Q: A tryptophan on a helix sits amid the binding site on this target, an archaeal DNA topoisomerase I, or possibly one domain of it.

The target sequence is: MSCKICGRRAKSEFCRRHEEAYKSILEVYREWQEAMSISWREYLEEIAKNPYSGRWVKDVASYLLSKSAAEEKR

The starting minibinder, of 86 residues, is: MSKEEILKRIAEIAERLKELGLLKMVVAHVKLSDDFSEKDKELIKRIVNAYENDDEEKAMELLRELSKSDIKKLLEIFEYVLKLFQ

This is the structural model for those sequences.
């Protein structure tokens, strides 16, 4: 299988690095909600633009945002 | 800046973030960063815990375990979190 984000070899939808990043995004979301009263979409937007977010995390956040935008336009 | 100047600045910001209830946001940013080893992420979690408990002596002891380059990266995150919520 190929990673939906980067096309690298994957055992699932994501390669190992992007899957680990996805799990981190889910784990940290609760802390951001408590601090900012922020929705899932707003959280992903902040992660994608945040200069201190890692590359793998930014990749996943950007992918999820673009996927949601494409589905809405349908 | 010297390492001691960076540490002093971190301590100033940590006091401000504690007043705002935002110290945990530093840990959240570190968890999503590529700039720290897992060992250093755990150390930073302990540093923030020490500030949460008003144990500045412990926090400074733990901060000094980080390299100057890592402490500088950590200062940038402290500054960013403070800026984000002003």
């Amino acid at each position: 299988m190929s990673c939906k984000i980067c096309g690298r070899r994957a055992k699932s939808e994501f390669c190992r690095r992007h899957e680990e990043a996805y799990k981190s995004i889910l784990e940290v979301y609760r802390e951001w909600q408590e601090a900012m009263s922020i929705s899932w979409r707003e959280y992903l937007e902040e992660i994608a633009k945040n200069p201190y977010s890692g590359r793998w995390v930014k990749d996943v956040a950007s992918y999820l945002l673009s996927k949601s935008a494409a589905e809405e336009k349908r | 800046m010297s390492k001691e100047e960076i540490l002093k600045r971190i301590a100033e910001i940590a006091e401000r973030l504690k007043e705002l209830g935002l110290l945990k946001m530093v840990v959240a940013h570190v968890k999503l960063s590529d700039d720290f080893s897992e060992k250093d992420k755990e150390l930073i979690k302990r540093i923030v815990n020490a500030y949460e408990n008003d144990d500045e002596e412990k926090a400074m002891e733990l901060l000094r375990e980080l390299s100057k380059s890592d402490i500088k990266k950590l200062l940038e995150i402290f500054e960013y979190v403070l800026k984000l919520f002003q």

How do they meet?

A: The binder's second helix lies against that tryptophan, Trp32, while its fifth helix meets the target loop carrying Asn50, Pro51 and Tyr52. Every structure and outcome here is predicted, and none is measured. Each mutant is built on and compared with the reference, the best design so far.

Q: Is the mutant with Met25Phe and Tyr80Glu a stronger or weaker binder than the start?

A: Much weaker, by prediction. Phe25, in helix 2, keeps methionine's contacts with target Trp32 and Ala35. Glu80, in helix 5, still touches target Tyr52 but loses Asn50, Pro51 and the hydrogen bond to Glu46. Losing the ring may be responsible, though neither mutation is isolated.

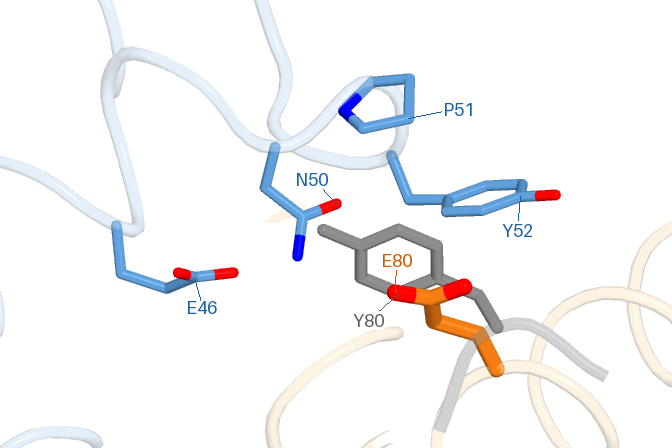
Tyr80Glu, with the old side chain gray, the new one orange, and target Glu46, Asn50, Pro51 and Tyr52 blue. These views use one predicted model apiece and draw its polar contacts as dashes; the text goes by what most predictions agree on, which may be fewer bonds.

Q: Is the His29Tyr mutant predicted to bind more strongly?

A: No, it appears to bind more weakly. This helix 2 position stays against target Trp32, but its hydrogen bond moves from Asn50 to Glu46. The smaller histidine and its link to Asn50 may fit better.

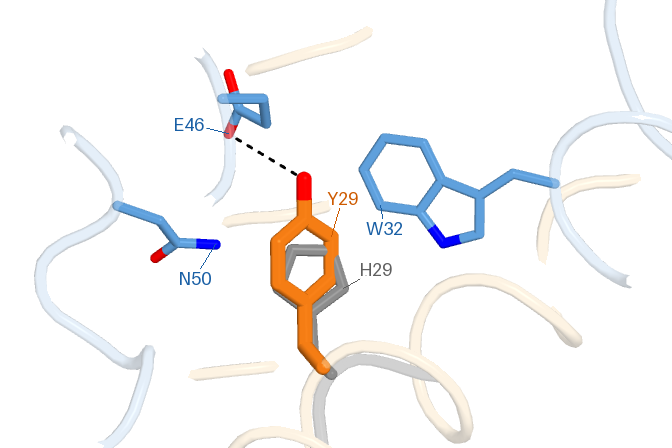
His29Tyr beside target Trp32, Glu46 and Asn50.

Q: Does Tyr80Leu give better affinity than the reference has?

A: No, much poorer predicted affinity. Leucine only grazes target Asn50, giving up Pro51, Tyr52 and the hydrogen bond to Glu46. Hydrophobicity alone seems no substitute for a flat ring with a polar group.

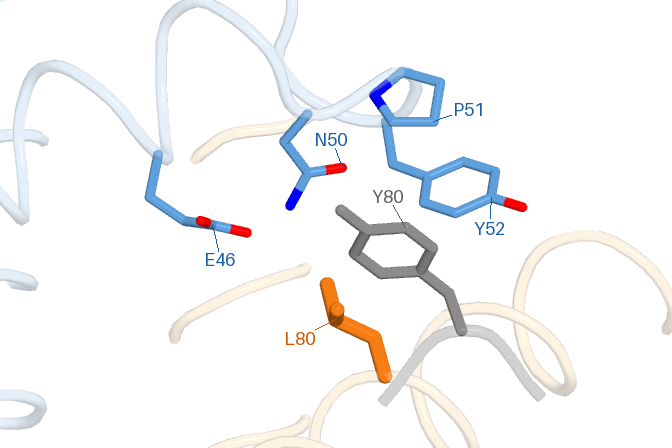
Tyr80Leu with target Glu46, Asn50, Pro51 and Tyr52.

Q: Before I order Glu76Phe, does it hurt binding?

A: No, it is predicted to be essentially neutral. Either side chain rests on target Tyr52 from helix 5, and offering that tyrosine an aromatic partner brings no evident benefit.

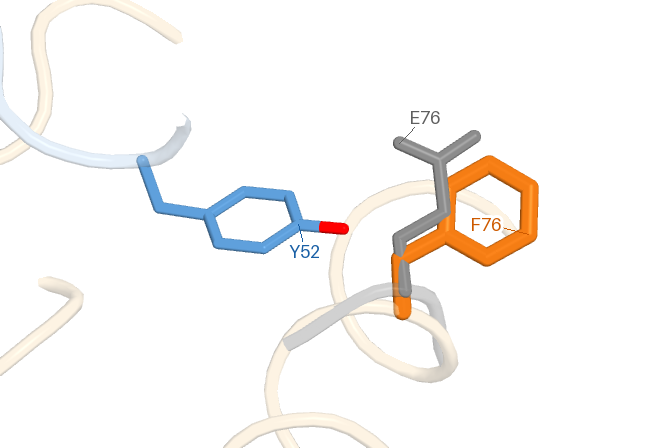
Glu76Phe next to target Tyr52.

Q: I need a binder at least as good as the reference. Does Arg9Lys with Asp34Ile clear that bar?

A: No, it is predicted to fall far short. Position 9, in helix 1, has no lasting target contact either way. Asp34, in a binder loop, touches target Gly54 and hydrogen-bonds to the Arg55 backbone. Isoleucine touches Gly54 and Trp56, but its side chain cannot make that bond, a plausible cause.

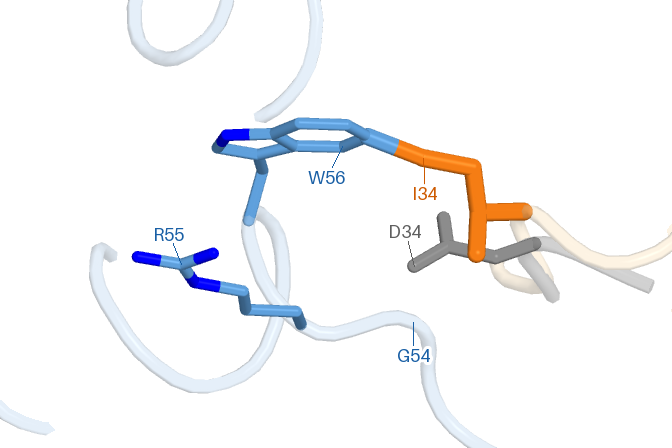
Asp34Ile with target Gly54, Arg55 and Trp56.

Q: Is the Glu76Met mutant stronger or weaker than the reference?

A: Neither, it is modelled as about on par. Methionine lies against target Tyr52 as glutamate does, suggesting that the negative charge is dispensable.

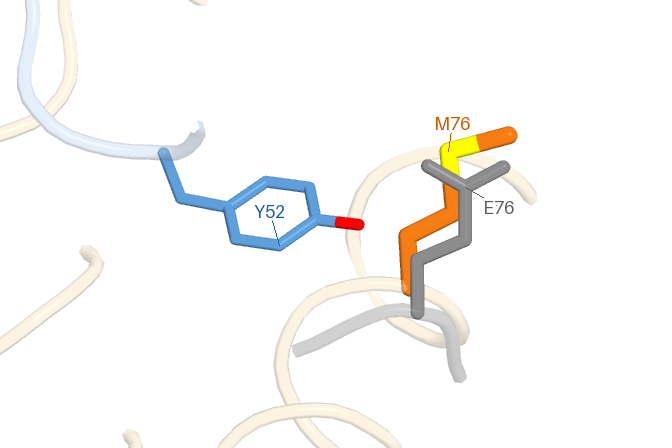
Glu76Met beside target Tyr52.

Q: Is Asp34Gly with Tyr80Asp predicted to bind more strongly?

A: No, it appears weaker. Gly34 loses the bond to the target's Arg55 backbone. Asp80 keeps target Tyr52 and hydrogen-bonds to Asn50, but loses Pro51 and Glu46, while binder His29 loses its own bond to Asn50. Either mutation could contribute.

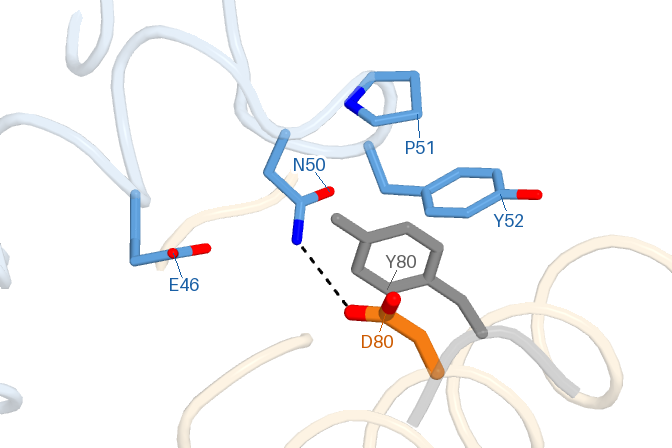
Tyr80Asp with target Glu46, Asn50, Pro51 and Tyr52.

Q: Does Lys31Glu improve affinity?

A: No, computed affinity is about equal. The lysine, in helix 2, forms salt bridges with target Glu27 and Glu31, whereas its replacement merely brushes Val28. Those bridges may add little, as often happens when water competes for the charges.

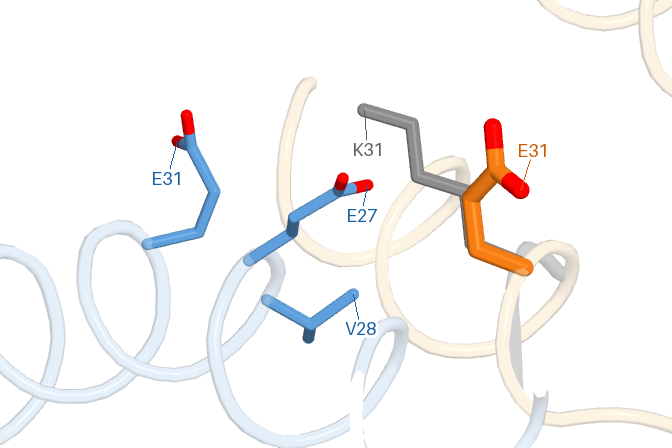
Binder mutation Lys31Glu facing target Glu27, Val28 and Glu31.

Q: Before Asp34Ile goes on the order sheet by itself, does it hurt binding?

A: Yes, predicted binding suffers badly. The mutant cannot be placed reliably on the target, so its contacts are unknown. The result does show that this mutation is damaging without Arg9Lys, perhaps because aspartate's bond to the target's Arg55 backbone is needed.

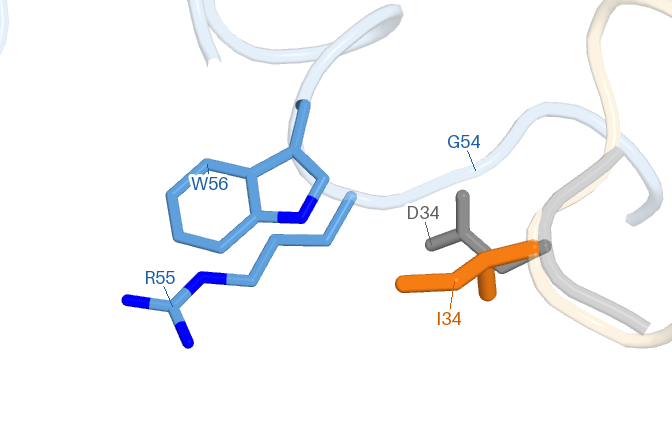
Asp34Ile, drawn with target Gly54, Arg55 and Trp56.

Q: Does Glu76Arg at least match the reference?

A: Yes, it matches it in the predictions. Arginine also leans on target Tyr52, so even reversing the charge seems tolerated. The starting design remains the reference.

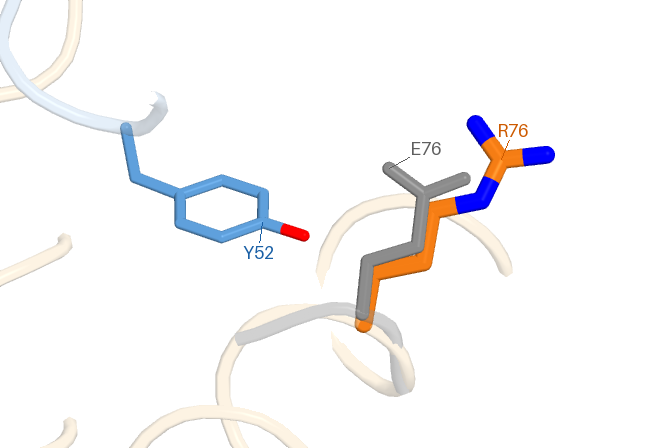
Glu76Arg alongside target Tyr52.

Q: Is the Tyr80His mutant a stronger or weaker binder?

A: Stronger, by prediction, and it becomes the reference. Histidine keeps tyrosine's contacts with target Asn50, Pro51 and Tyr52, and hydrogen-bonds to Asn50 instead of Glu46. Binder helix 2 gains packing against target Val28 and Glu31, though its salt bridge to the latter goes. A compact polar ring may let both helices settle more closely.

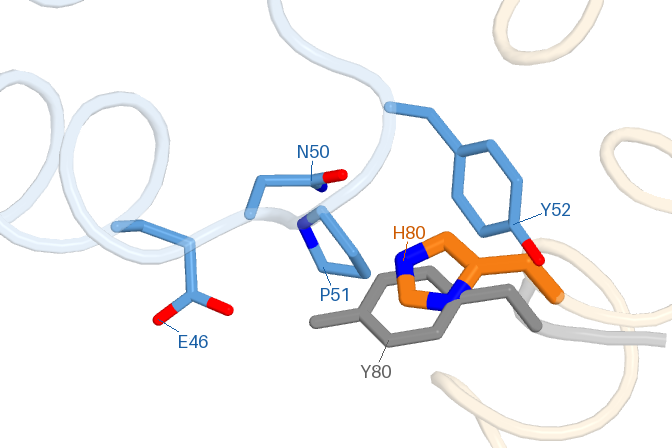
Tyr80His with target Glu46, Asn50, Pro51 and Tyr52.

Q: Is Asp34Glu predicted to strengthen binding?

A: No, it appears to weaken it greatly. Glutamate keeps the bond to the target's Arg55 backbone and adds one to that of Trp56, so the local contacts do not explain the drop. Its extra length may displace the binder, since His80 loses target Pro51 and Ala28 loses target Val28.

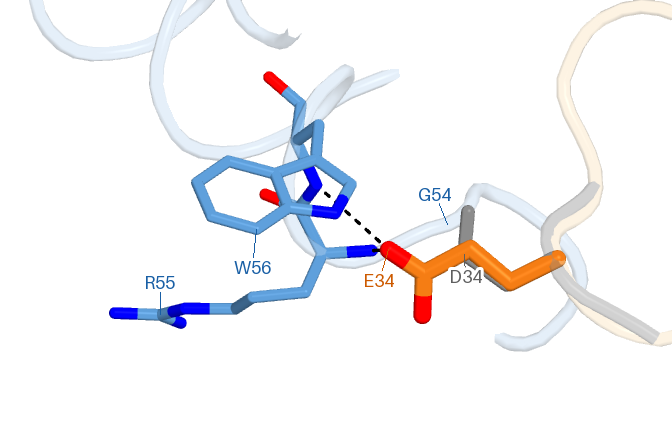
Asp34Glu near target Gly54, Arg55 and Trp56.

Q: Does Phe85Leu give better affinity than the reference has?

A: No, poorer predicted affinity. Phenylalanine, in helix 5, covers target Ala35 and Met36, while leucine makes no persistent contact. It probably lacks the reach for this hydrophobic patch.

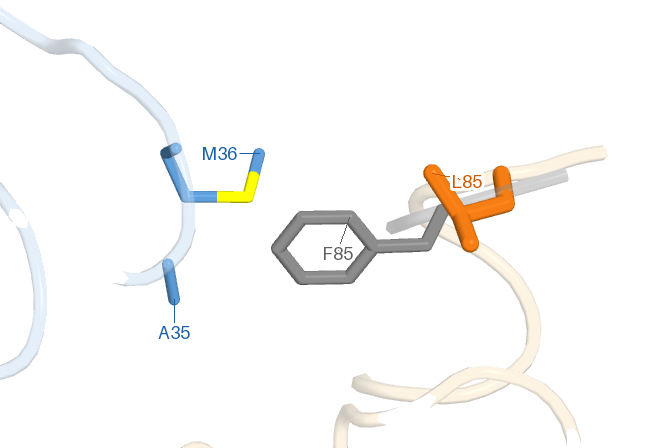
Phe85Leu with target Ala35 and Met36.

Q: If I order Leu22Gly, should I expect it to hurt binding?

A: Yes, binding is expected to suffer. Leu22 only skims target Ala35, but with glycine there, binder Lys24, Met25 and Ala28 lose packing on target Glu31 or Val28. Glycine's flexibility may loosen helix 2, which carries all these binder positions.

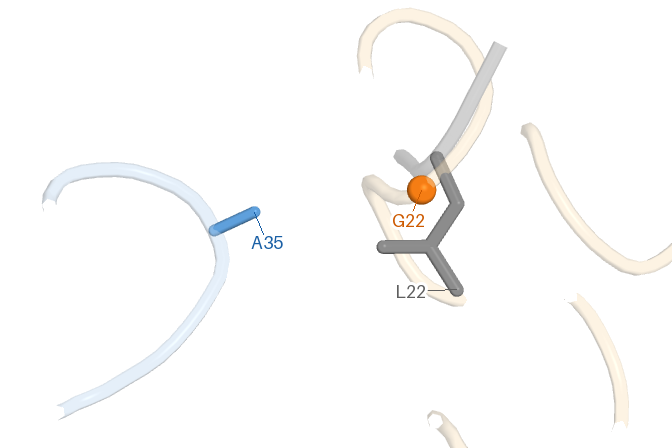
Leu22Gly near target Ala35.

Q: Is Leu22Gln with Lys39Ser at least as good as the reference?

A: Yes, it is predicted to surpass it, and both mutations carry forward. Gln22 skims target Ala35 as leucine does, and position 39, in helix 3, has no lasting target contact before or after. Binder Leu32 gains contact with target Trp32, which may help, but neither mutation can be credited alone.

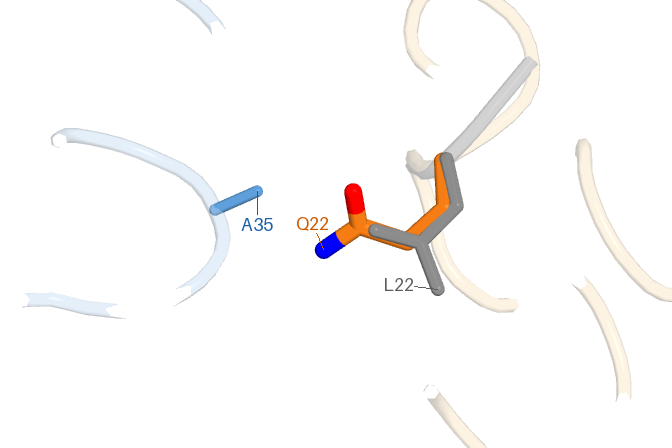
Leu22Gln near target Ala35.

Q: Is the Glu19Ala mutant stronger or weaker than this reference?

A: Weaker, as modelled. Neither side chain engages the target from this helix 1 position, yet binder Ala28 loses target Val28 and binder Leu32 loses target Trp32. The effect is presumably indirect, through the seating of helix 2.

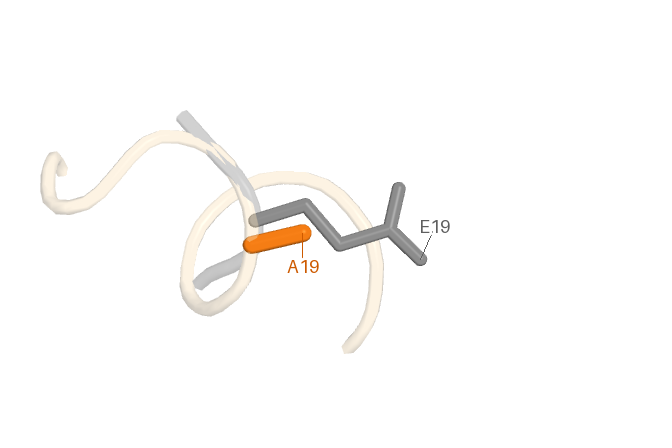
Glu19Ala, with no target residue near enough to draw.

Q: Is the Lys45Glu mutant predicted to bind more strongly?

A: Yes, it appears to, and it becomes the reference. Neither lysine nor glutamate holds a target contact from this helix 3 position. Binder Ala28 newly touches target Glu31, but the contacts do not show how the charge reversal helps.

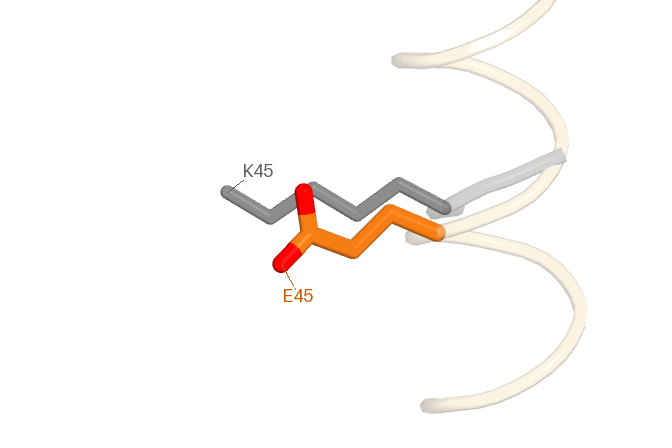
Lys45Glu, with no target residue close enough to show.

Q: Does His29Gln with Ile77Trp give better affinity?

A: No, far poorer computed affinity. Gln29 stays on target Trp32 but loses the hydrogen bond to Asn50. Trp77, in helix 5, keeps isoleucine's contact with target Tyr52 and adds Asn50, while helix 2 loses packing on target Val28 and Glu31. The missing bond echoes His29Tyr, though tryptophan's bulk could also be responsible.

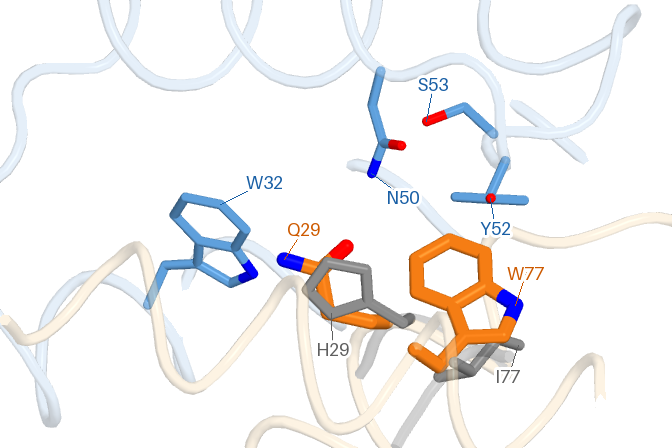
Ile77Trp and His29Gln with target Trp32, Asn50, Tyr52 and Ser53.

Q: Before I add Leu32Tyr to the order, does it hurt binding?

A: Yes, predicted binding suffers greatly. From helix 2, leucine nestles among target Ser24, Ile25, Val28, Trp32, Ile47 and Val57. Tyrosine keeps the backbone bond to target Gly54, reaches Ser53 and hydrogen-bonds to Trp32, but loses Ser24 and Ile25. Its long, polar-tipped ring probably fits this mostly hydrophobic pocket poorly.

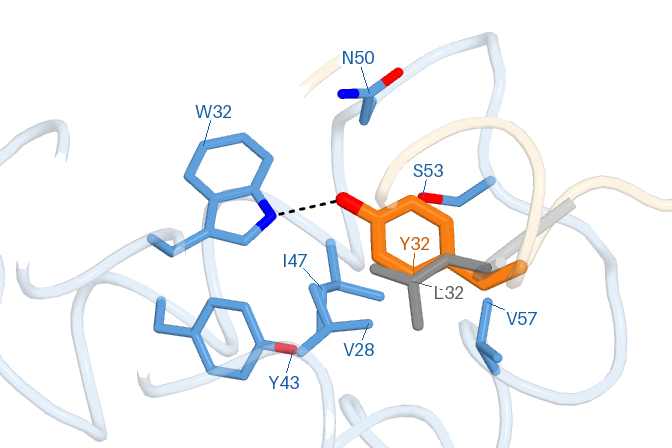
Leu32Tyr among target Val28, Trp32, Tyr43, Ile47, Asn50, Ser53 and Val57.

Q: Which design is best overall?

A: The one carrying Leu22Gln, Lys39Ser, Lys45Glu and Tyr80His. It is predicted to bind far better than the start, and its interface is modelled with confidence.

Its sequence is: MSKEEILKRIAEIAERLKELGQLKMVVAHVKLSDDFSESDKELIERIVNAYENDDEEKAMELLRELSKSDIKKLLEIFEHVLKLFQ

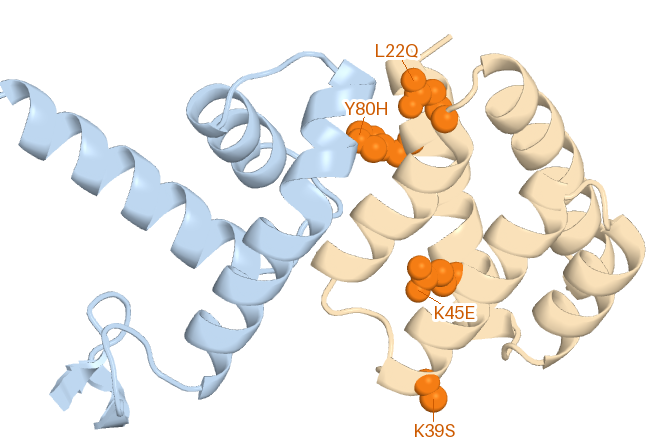
The final complex, with the target pale blue, the binder pale orange and side chains that differ from the start as orange spheres.

Q: What does this target want from a binder?

A: The predictions favor leucine at binder position 32 for the hydrophobic pocket, and phenylalanine at 85 to reach target Ala35 and Met36. They favor histidines at 29 and 80, both hydrogen-bonded to target Asn50, with the former ring on Trp32 and the latter on Pro51 and Tyr52. At 34 they favor aspartate, a short hydrogen-bond acceptor for the target's Arg55 backbone.

Binder position 76 tolerates varied side chains, and the salt bridges of Lys31 appear optional. Outside the main contacts, Glu19, Glu45 and the pairing of Gln22 with Ser39 are preferred. The predictions argue against glycine at 22, tyrosine at 29 or 32, a longer or hydrophobic side chain at 34, and removing the ring at 80 or 85.